Minibinder variants against a Micrococcaceae cytidine deaminase

The target was cytidine deaminase from Micrococcaceae: MPSQPRAQEDPAQIPVPEGGQEERIWSRLHAAATAALDNAYVPYSNFQVGAAALSSDGRLVSGCNIENAAYGVTLCAECSMLGQLFATGGGTLAHFLCLGRPVGGQAELITPCGRCRQLLYEHRGNPLRIKTARGVCSIDELLPDAFGPQNLERTGHREPAGPGPARAGARTLPETPARQSAQQEEEQDGNGGL

The starting design was a 79-residue minibinder: GLSVAERLRIIAEQLQSIEDEMEGMSNSELVQRADALMDMLDFIEENQAGEMTEEDARRFEELADRLLEIYAEVSRRAQ

Predicted structure:
Amino acid sequence: MPSQPRAQEDPAQIPVPEGGQEERIWSRLHAAATAALDNAYVPYSNFQVGAAALSSDGRLVSGCNIENAAYGVTLCAECSMLGQLFATGGGTLAHFLCLGRPVGGQAELITPCGRCRQLLYEHRGNPLRIKTARGVCSIDELLPDAFGPQNLERTGHREPAGPGPARAGARTLPETPARQSAQQEEEQDGNGGL
Amino acid sequence: GLSVAERLRIIAEQLQSIEDEMEGMSNSELVQRADALMDMLDFIEENQAGEMTEEDARRFEELADRLLEIYAEVSRRAQ
Repeated sequence: MPSQPRAQEDPAQIPVPEGGQEERIWSRLHAAATAALDNAYVPYSNFQVGAAALSSDGRLVSGCNIENAAYGVTLCAECSMLGQLFATGGGTLAHFLCLGRPVGGQAELITPCGRCRQLLYEHRGNPLRIKTARGVCSIDELLPDAFGPQNLERTGHREPAGPGPARAGARTLPETPARQSAQQEEEQDGNGGL
Repeated sequence: GLSVAERLRIIAEQLQSIEDEMEGMSNSELVQRADALMDMLDFIEENQAGEMTEEDARRFEELADRLLEIYAEVSRRAQ
């Protein structure tokens, strides 16, 4: 009897329908980014972008680009997604993807722009996986030799004020609908406090 | 706390409701509701895998596949 290998599908816009927990994460993120790009405000470029991530503590966050007549104040999808990450408790990112779609066209996986790679680097989990049209990669592959909080600490130019990390240790699922924020990592990876 | 079978029953009921109503739901609402069910599946897998019978495991996979179809529908709407 021939065996039935399950090949990874690599279509430009459709999530892989098979696989374990990792493939389910990518399907969730693709759908969330799709929902987000539907809401993009893009009257000037007509190019919608939706970004979605799963935080290291399991929260699904998303955002879309929000253009402005003063182009310099436009918010990218990754920026608005990070706004949601921090408004819902902060933390770091474990999985990320973004989609771009010209208005009336088809959504495709796109790679973050350079500014947004720096934003993702600052808040990266251990690790941060990024799905692109060419496959899953790390933020270090997209932004090699990145400037980060470590560069400010190591030089001794300014001693950190010592804002010791203070996050709750464990996330729990209580019997009530209330949910405790998880605390993660006290080190300075991914903190963008400039 | 709820058993695996009880959690799977709840997921199945809510997933059926989504499937029955989805043509009228926005993508944002579909994602929000599907995400809540995926969190419940993830909880079972992370915390109750050792409690699953063979029937529970089969049911788990059926529900995960159906939930993935909800995500796929959202993705297709972007086409």

All structures and outcomes here were computed predictions, and none was tested by experiment.

The first variant put aspartate in place of binder Leu68, aspartate in place of Ser75 and leucine in place of Ala78. On the target, Leu68 had rested against Arg24, Ser75 had hydrogen-bonded to His30, and Ala78 had touched Thr34 while bonding to Arg101 through the backbone. Predicted affinity showed a loss, leaving the starting design as the incumbent. Asp75 added a hydrogen bond to target Thr34 and Leu78 reached target Leu37 and Asp38, but the binder shifted, losing hydrogen bonds to target Arg101 and Asp38 and a salt bridge to Arg24. Those losses may have outweighed the additions.

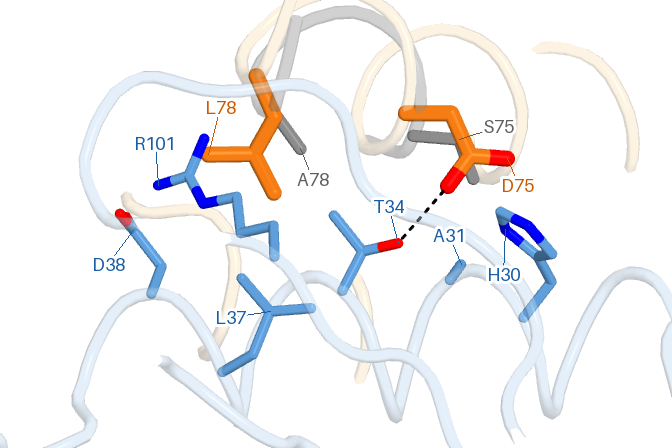
Leucine in place of Ala78 and aspartate in place of Ser75 (old side chains gray, new orange) near target His30, Thr34, Leu37 and Arg101 (blue), with the old binder laid onto the new pose. Here and below, any dashes link polar atoms that lie close in one sampled model; a bond that most other predictions lack is treated as absent in the text.

The next variant had isoleucine in place of Val31, tyrosine in place of Asp35 and asparagine in place of Ser75. Val31 had covered target Ala31 and Ala32, Asp35 had formed a salt bridge with target Arg28 beside Leu60, and Ser75 had bonded to target His30. A severe impairment was predicted. No reliable bound arrangement emerged, so contacts could not explain it.

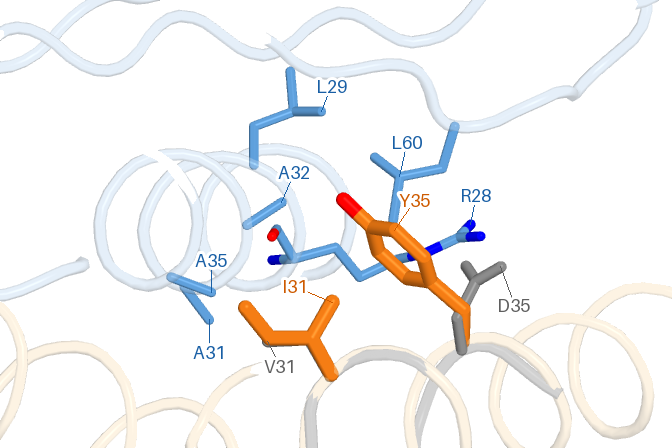
Tyrosine in place of Asp35 and isoleucine in place of Val31, laid onto the earlier pose near target Arg28, Ala31, Ala32 and Leu60.

Glycine went in place of Ala78, which had sat against target Thr34 at the end of the binder's third helix. Predicted affinity improved, and this variant became the incumbent. Gly78 gave up Thr34 but kept the backbone hydrogen bond to target Arg101. Removing the methyl group perhaps let the helix settle more comfortably as the binder shifted.

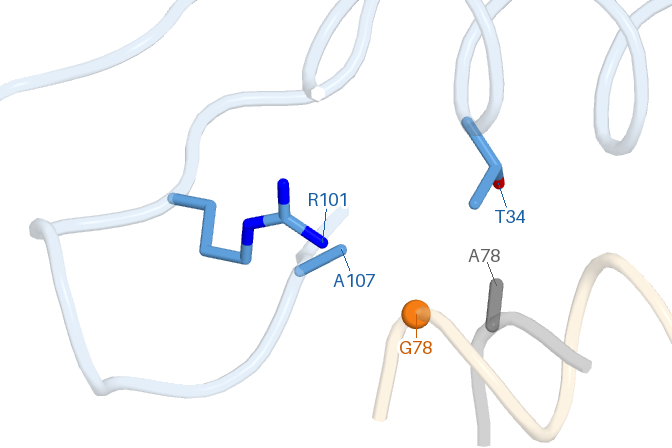
Glycine in place of Ala78, near target Thr34, Arg101 and Ala107.

Methionine in place of Asn27 came with aspartate in place of Ser75. Asn27, in the second helix, had touched target Ala35 and hydrogen-bonded to Asp38, while Ser75 had bonded to target His30. Modelled engagement improved on the incumbent, and both changes were kept. Met27 lay against target Ala35 and Asp38, and Asp75 bonded to target His30 and Thr34. A carboxylate plausibly suited these hydrogen-bond donors, although Asp75 had made the same bonds in the unsuccessful first variant, and neither change was tried alone.

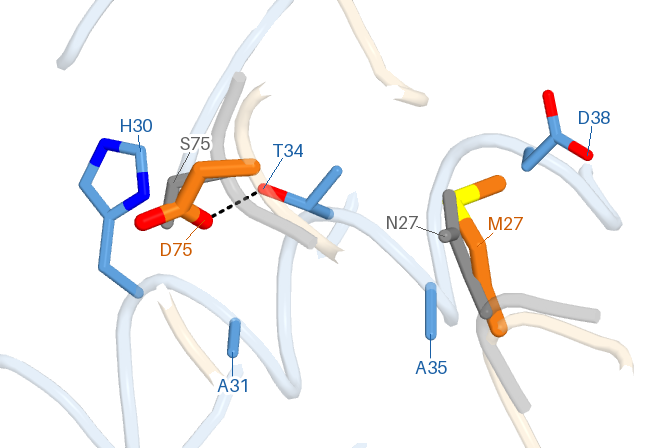
Aspartate in place of Ser75 and methionine in place of Asn27, near target His30, Thr34, Ala35 and Asp38.

Proline was tried in place of Ala36, a second-helix residue with no lasting target contact. Were the binder to take this on, predicted binding would stay about the same, so the incumbent remained. Proline usually strains a helix, but Pro36 also stayed clear of the target, which may explain the tolerance.

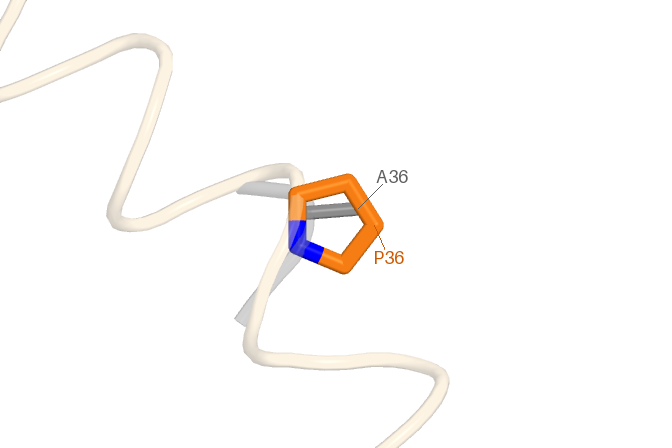
Proline in place of Ala36, with no target residue close enough to draw.

Another variant combined threonine in place of Glu46, aspartate in place of Phe60 and tryptophan in place of Leu68. Glu46 had hydrogen-bonded to target Gln21, while Phe60 had grazed target Arg24 and Leu68 had leaned on it. According to the model, binding decreased sharply. The binder could not be placed with confidence, leaving the cause unresolved.

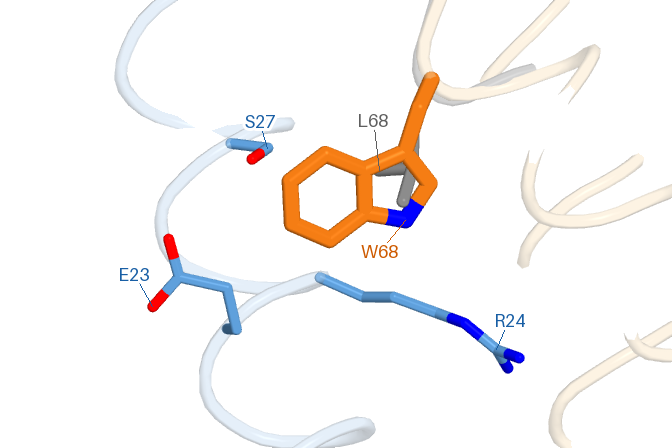
Tryptophan in place of Leu68, near target Glu23, Arg24 and Ser27.

Tyrosine in place of Met27, glutamine in place of Asp35 and serine in place of Glu45 followed. Met27 had touched target Ala35 and Asp38, and the acids had paired with target Arg28 and Arg24, respectively. The predicted loss of affinity was large. There was no dependable pose to inspect, though neutralizing the arginines' partners was a plausible cause.

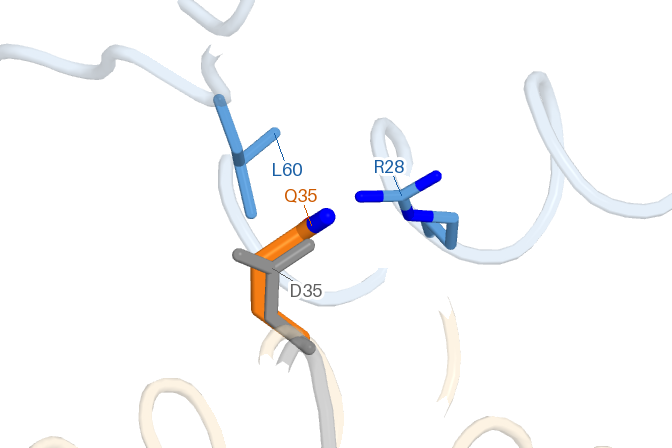
Glutamine in place of Asp35, laid onto the earlier pose near target Arg28 and Leu60.

Glutamate in place of Asp39 was paired with isoleucine in place of Val74. Asp39 had formed a salt bridge with target Arg28, and Val74 had fitted against target Ala31 and Thr34. The prediction pointed to impaired binding. The binder moved, and Glu39 only brushed target Arg28 and Gly58, while Ile74 kept the valine's partners. Either larger side chain might have disturbed the fit.

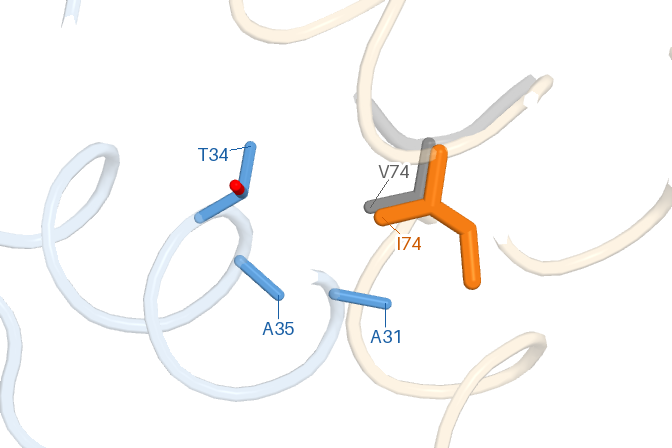
Isoleucine in place of Val74, near target Ala31, Thr34 and Ala35.

Next came aspartate in place of Glu45, the partner of target Arg24, and leucine in place of Asp75, the partner of target His30 and Thr34. Computed affinity worsened greatly. Asp45 preserved the salt bridge, whereas Leu75 lay against target His30 and Ala31 without hydrogen bonds. This suggested that position 75 needed polarity, although the shorter acid could have contributed.

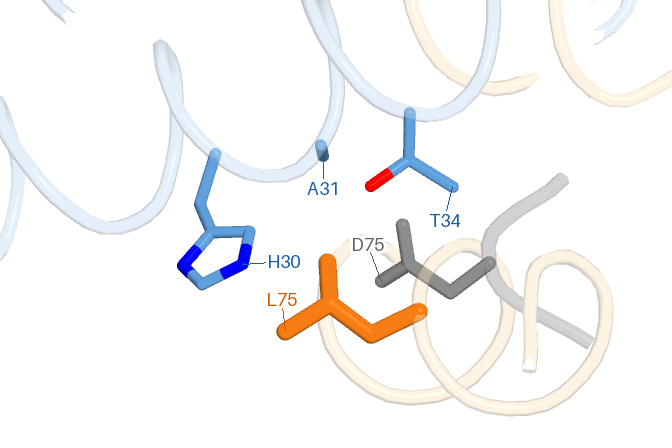
Leucine in place of Asp75, near target His30, Ala31 and Thr34.

Leucine was put in place of binder Val31, which had nestled against target Ala31 and Ala32. Predicted engagement fell relative to the incumbent. Leu31 retained only target Ala31, and binder Asp35 lost touch with target Leu60. The compact valine probably matched this alanine surface better.

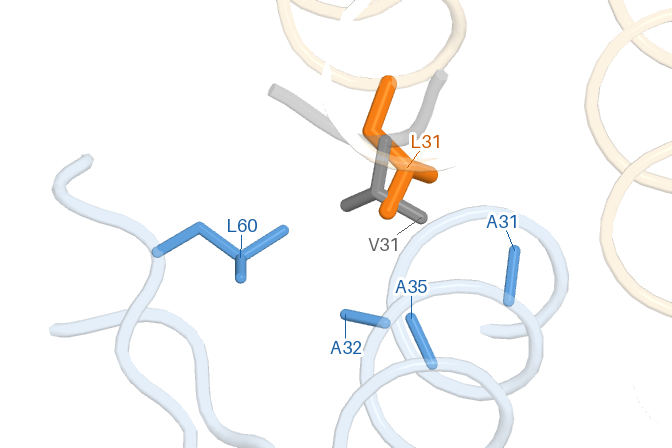
Leucine in place of Val31, near target Ala31, Ala32, Ala35 and Leu60.

Tyrosine went in place of Asp42, which had formed salt bridges with target Arg24 and Arg28. Were the binder to adopt it, the expected result would be weaker binding. Tyr42 rested on target Gln21 in an altered pose. A neutral ring apparently could not make up for a negative charge between the arginines.

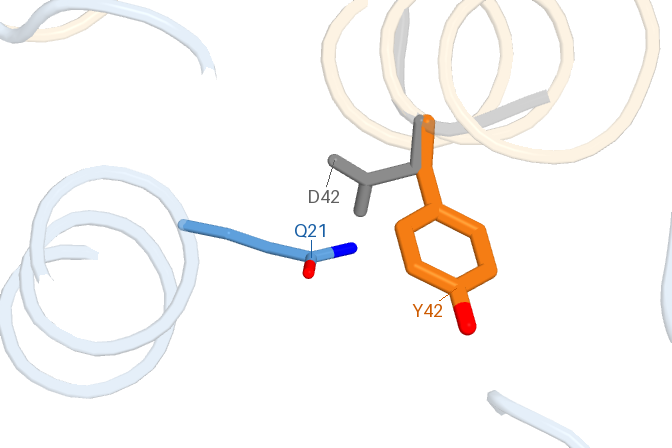
Tyrosine in place of Asp42 near target Gln21, with the old binder laid onto the new pose.

A further variant carried methionine in place of Val31, tyrosine in place of Asp35 and asparagine in place of Gln79. On the target, Val31 had contacted Ala31 and Ala32, Asp35 had engaged Arg28 and Leu60, and the terminal Gln79 had skimmed Gly105 and Gln106. By the model's account, binding decreased greatly, and no trustworthy pose was found. Every variant replacing Asp35 had ended this way, suggesting that it mattered, though it was never changed alone.

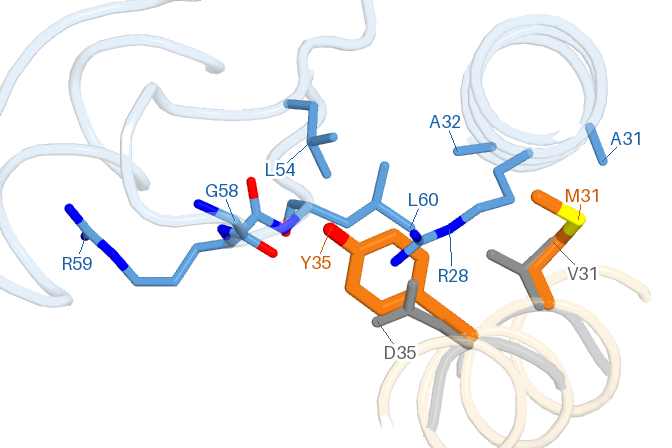
Tyrosine in place of Asp35 and methionine in place of Val31, laid onto the earlier pose near target Arg28, Ala31, Ala32 and Leu60.

Lysine in place of Asp42 was combined with glutamate in place of Phe60 and leucine in place of Gln79. Asp42 had bridged target Arg24 and Arg28, Phe60 had brushed target Arg24, and Gln79 had grazed target Gly105 and Gln106. Predicted affinity suffered a large loss. In the shifted complex, Lys42 only skimmed target Leu54 and Gly58, Glu60 had no persistent contact, Leu79 remained marginal, and binder Glu46 lost its bond to target Gln21. Repulsion between lysine and the arginines was a likely contributor.

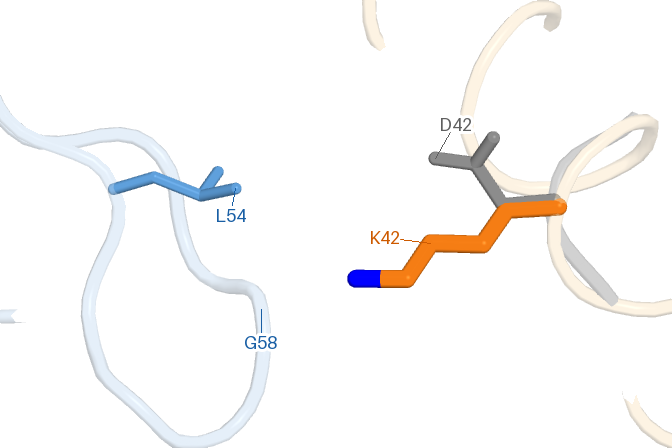
Lysine in place of Asp42 near target Leu54 and Gly58, with the old binder laid onto the new pose.

Phenylalanine was tried in place of Glu45, which had paired with target Arg24. The computed outcome was an impairment. Phe45 lay against target Val16 and Gln21, the binder moved, and its Glu46 lost the hydrogen bond to Gln21. The new packing seemed to be worth less than the polar contacts it displaced.

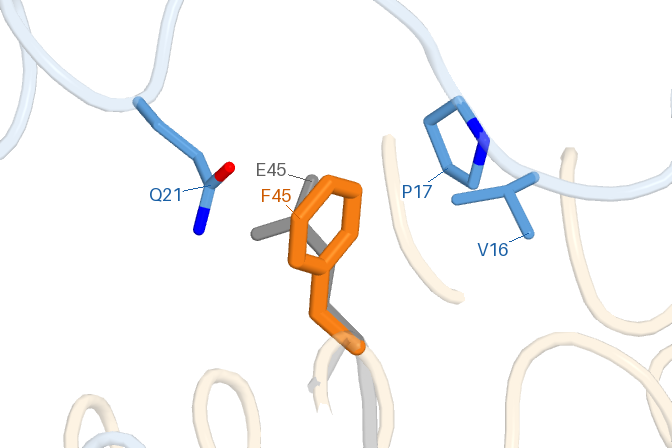
Phenylalanine in place of Glu45 near target Val16, Pro17 and Gln21, with the old binder laid onto the new pose.

Proline in place of Ala36 returned alongside glutamine in place of Met40 and tryptophan in place of Phe43. None of these second-helix residues had consistently touched the target. Predicted affinity improved, and all three changes were carried forward. The new residues also lacked steady contacts, while the binder shifted and its Asp39 lost the salt bridge to target Arg28. The contacts did not explain the gain.

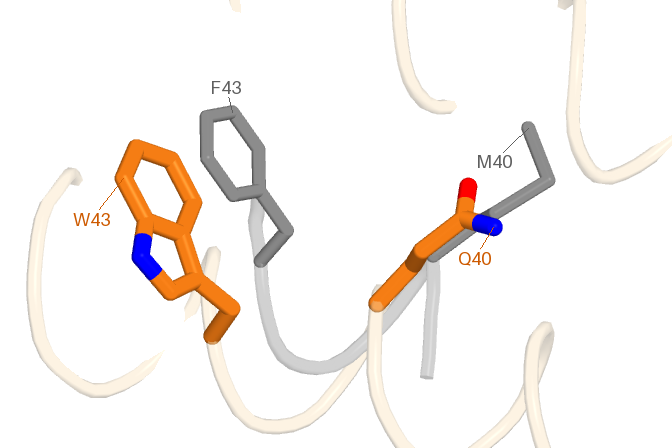
Glutamine in place of Met40 and tryptophan in place of Phe43, with no target residue close enough to draw.

Arginine went in place of Gln79, which by then lightly touched target Arg101 and Gln106. Modelled engagement was comparable to that of the incumbent, which stayed. Despite a shift in pose, Arg79 only grazed those residues and target Gly105, so this position probably contributed little.

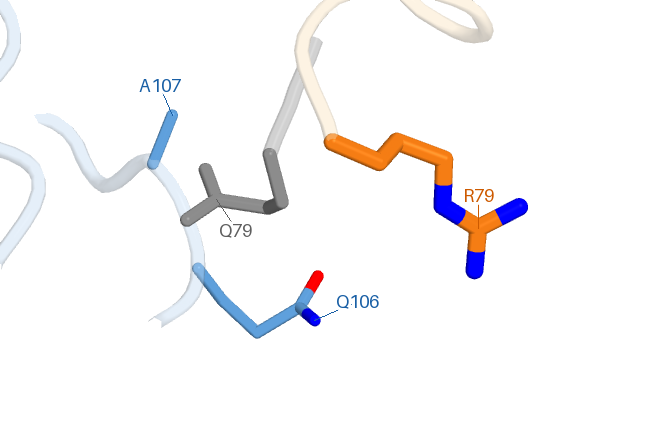
Arginine in place of Gln79, near target Gln106 and Ala107.

Arginine in place of Met27 came with lysine in place of Leu68. Met27 had lain against target Ala35 and Asp38, and Leu68 against target Arg24. According to the model, binding dropped steeply. The binder shifted, with Arg27 forming a salt bridge to target Asp38 and Lys68 another to target Glu23. These pairs may not have repaid the cost of stripping water from the charges and losing the packing on Arg24.

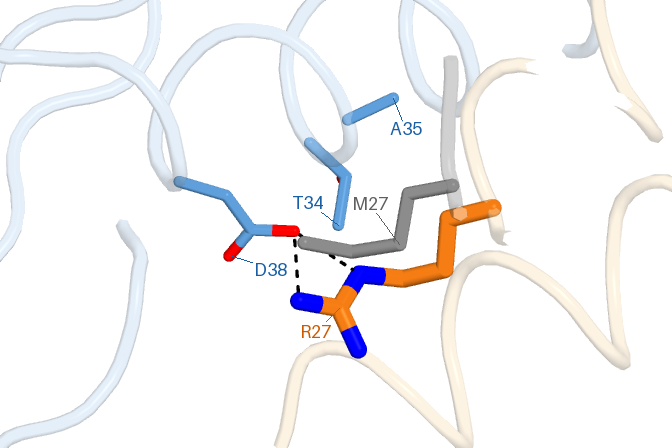
Arginine in place of Met27, near target Thr34, Ala35 and Asp38.

The best design carried Met27, Pro36, Gln40, Trp43, Asp75 and Gly78, had a confidently modelled interface, and was predicted to bind far better than the start: GLSVAERLRIIAEQLQSIEDEMEGMSMSELVQRADPLMDQLDWIEENQAGEMTEEDARRFEELADRLLEIYAEVDRRGQ

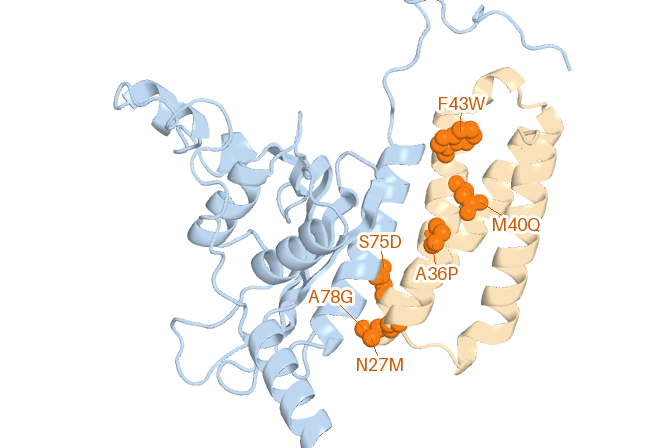
The final complex, with the target pale blue, the binder pale orange and side chains that differed from the start as orange spheres.

Overall, the predictions favored an acidic second helix, with binder Asp35, Asp42 and Glu45 facing target Arg24 and Arg28, and Glu46 bonding to target Gln21. Single changes supported the acids at 42 and 45 most directly, whereas the best design managed without the Asp39 salt bridge. Compact binder Val31 and Val74 suited the surface around target Ala31, while binder Met38, Phe60, Leu68 and Tyr71 supplied packing around the arginines, although none of these four was probed alone. The predictions also favored Met27 against target Ala35 and Asp38 together with Asp75 at target His30 and Thr34, and a minimal Gly78 beside target Arg101. Binder Pro36, Gln40 and Trp43 helped as a set, for no evident reason. The predictions disfavored aromatic or basic replacements for the central acids, larger side chains at binder position 31, and combinations that replaced Leu68 or made position 75 nonpolar.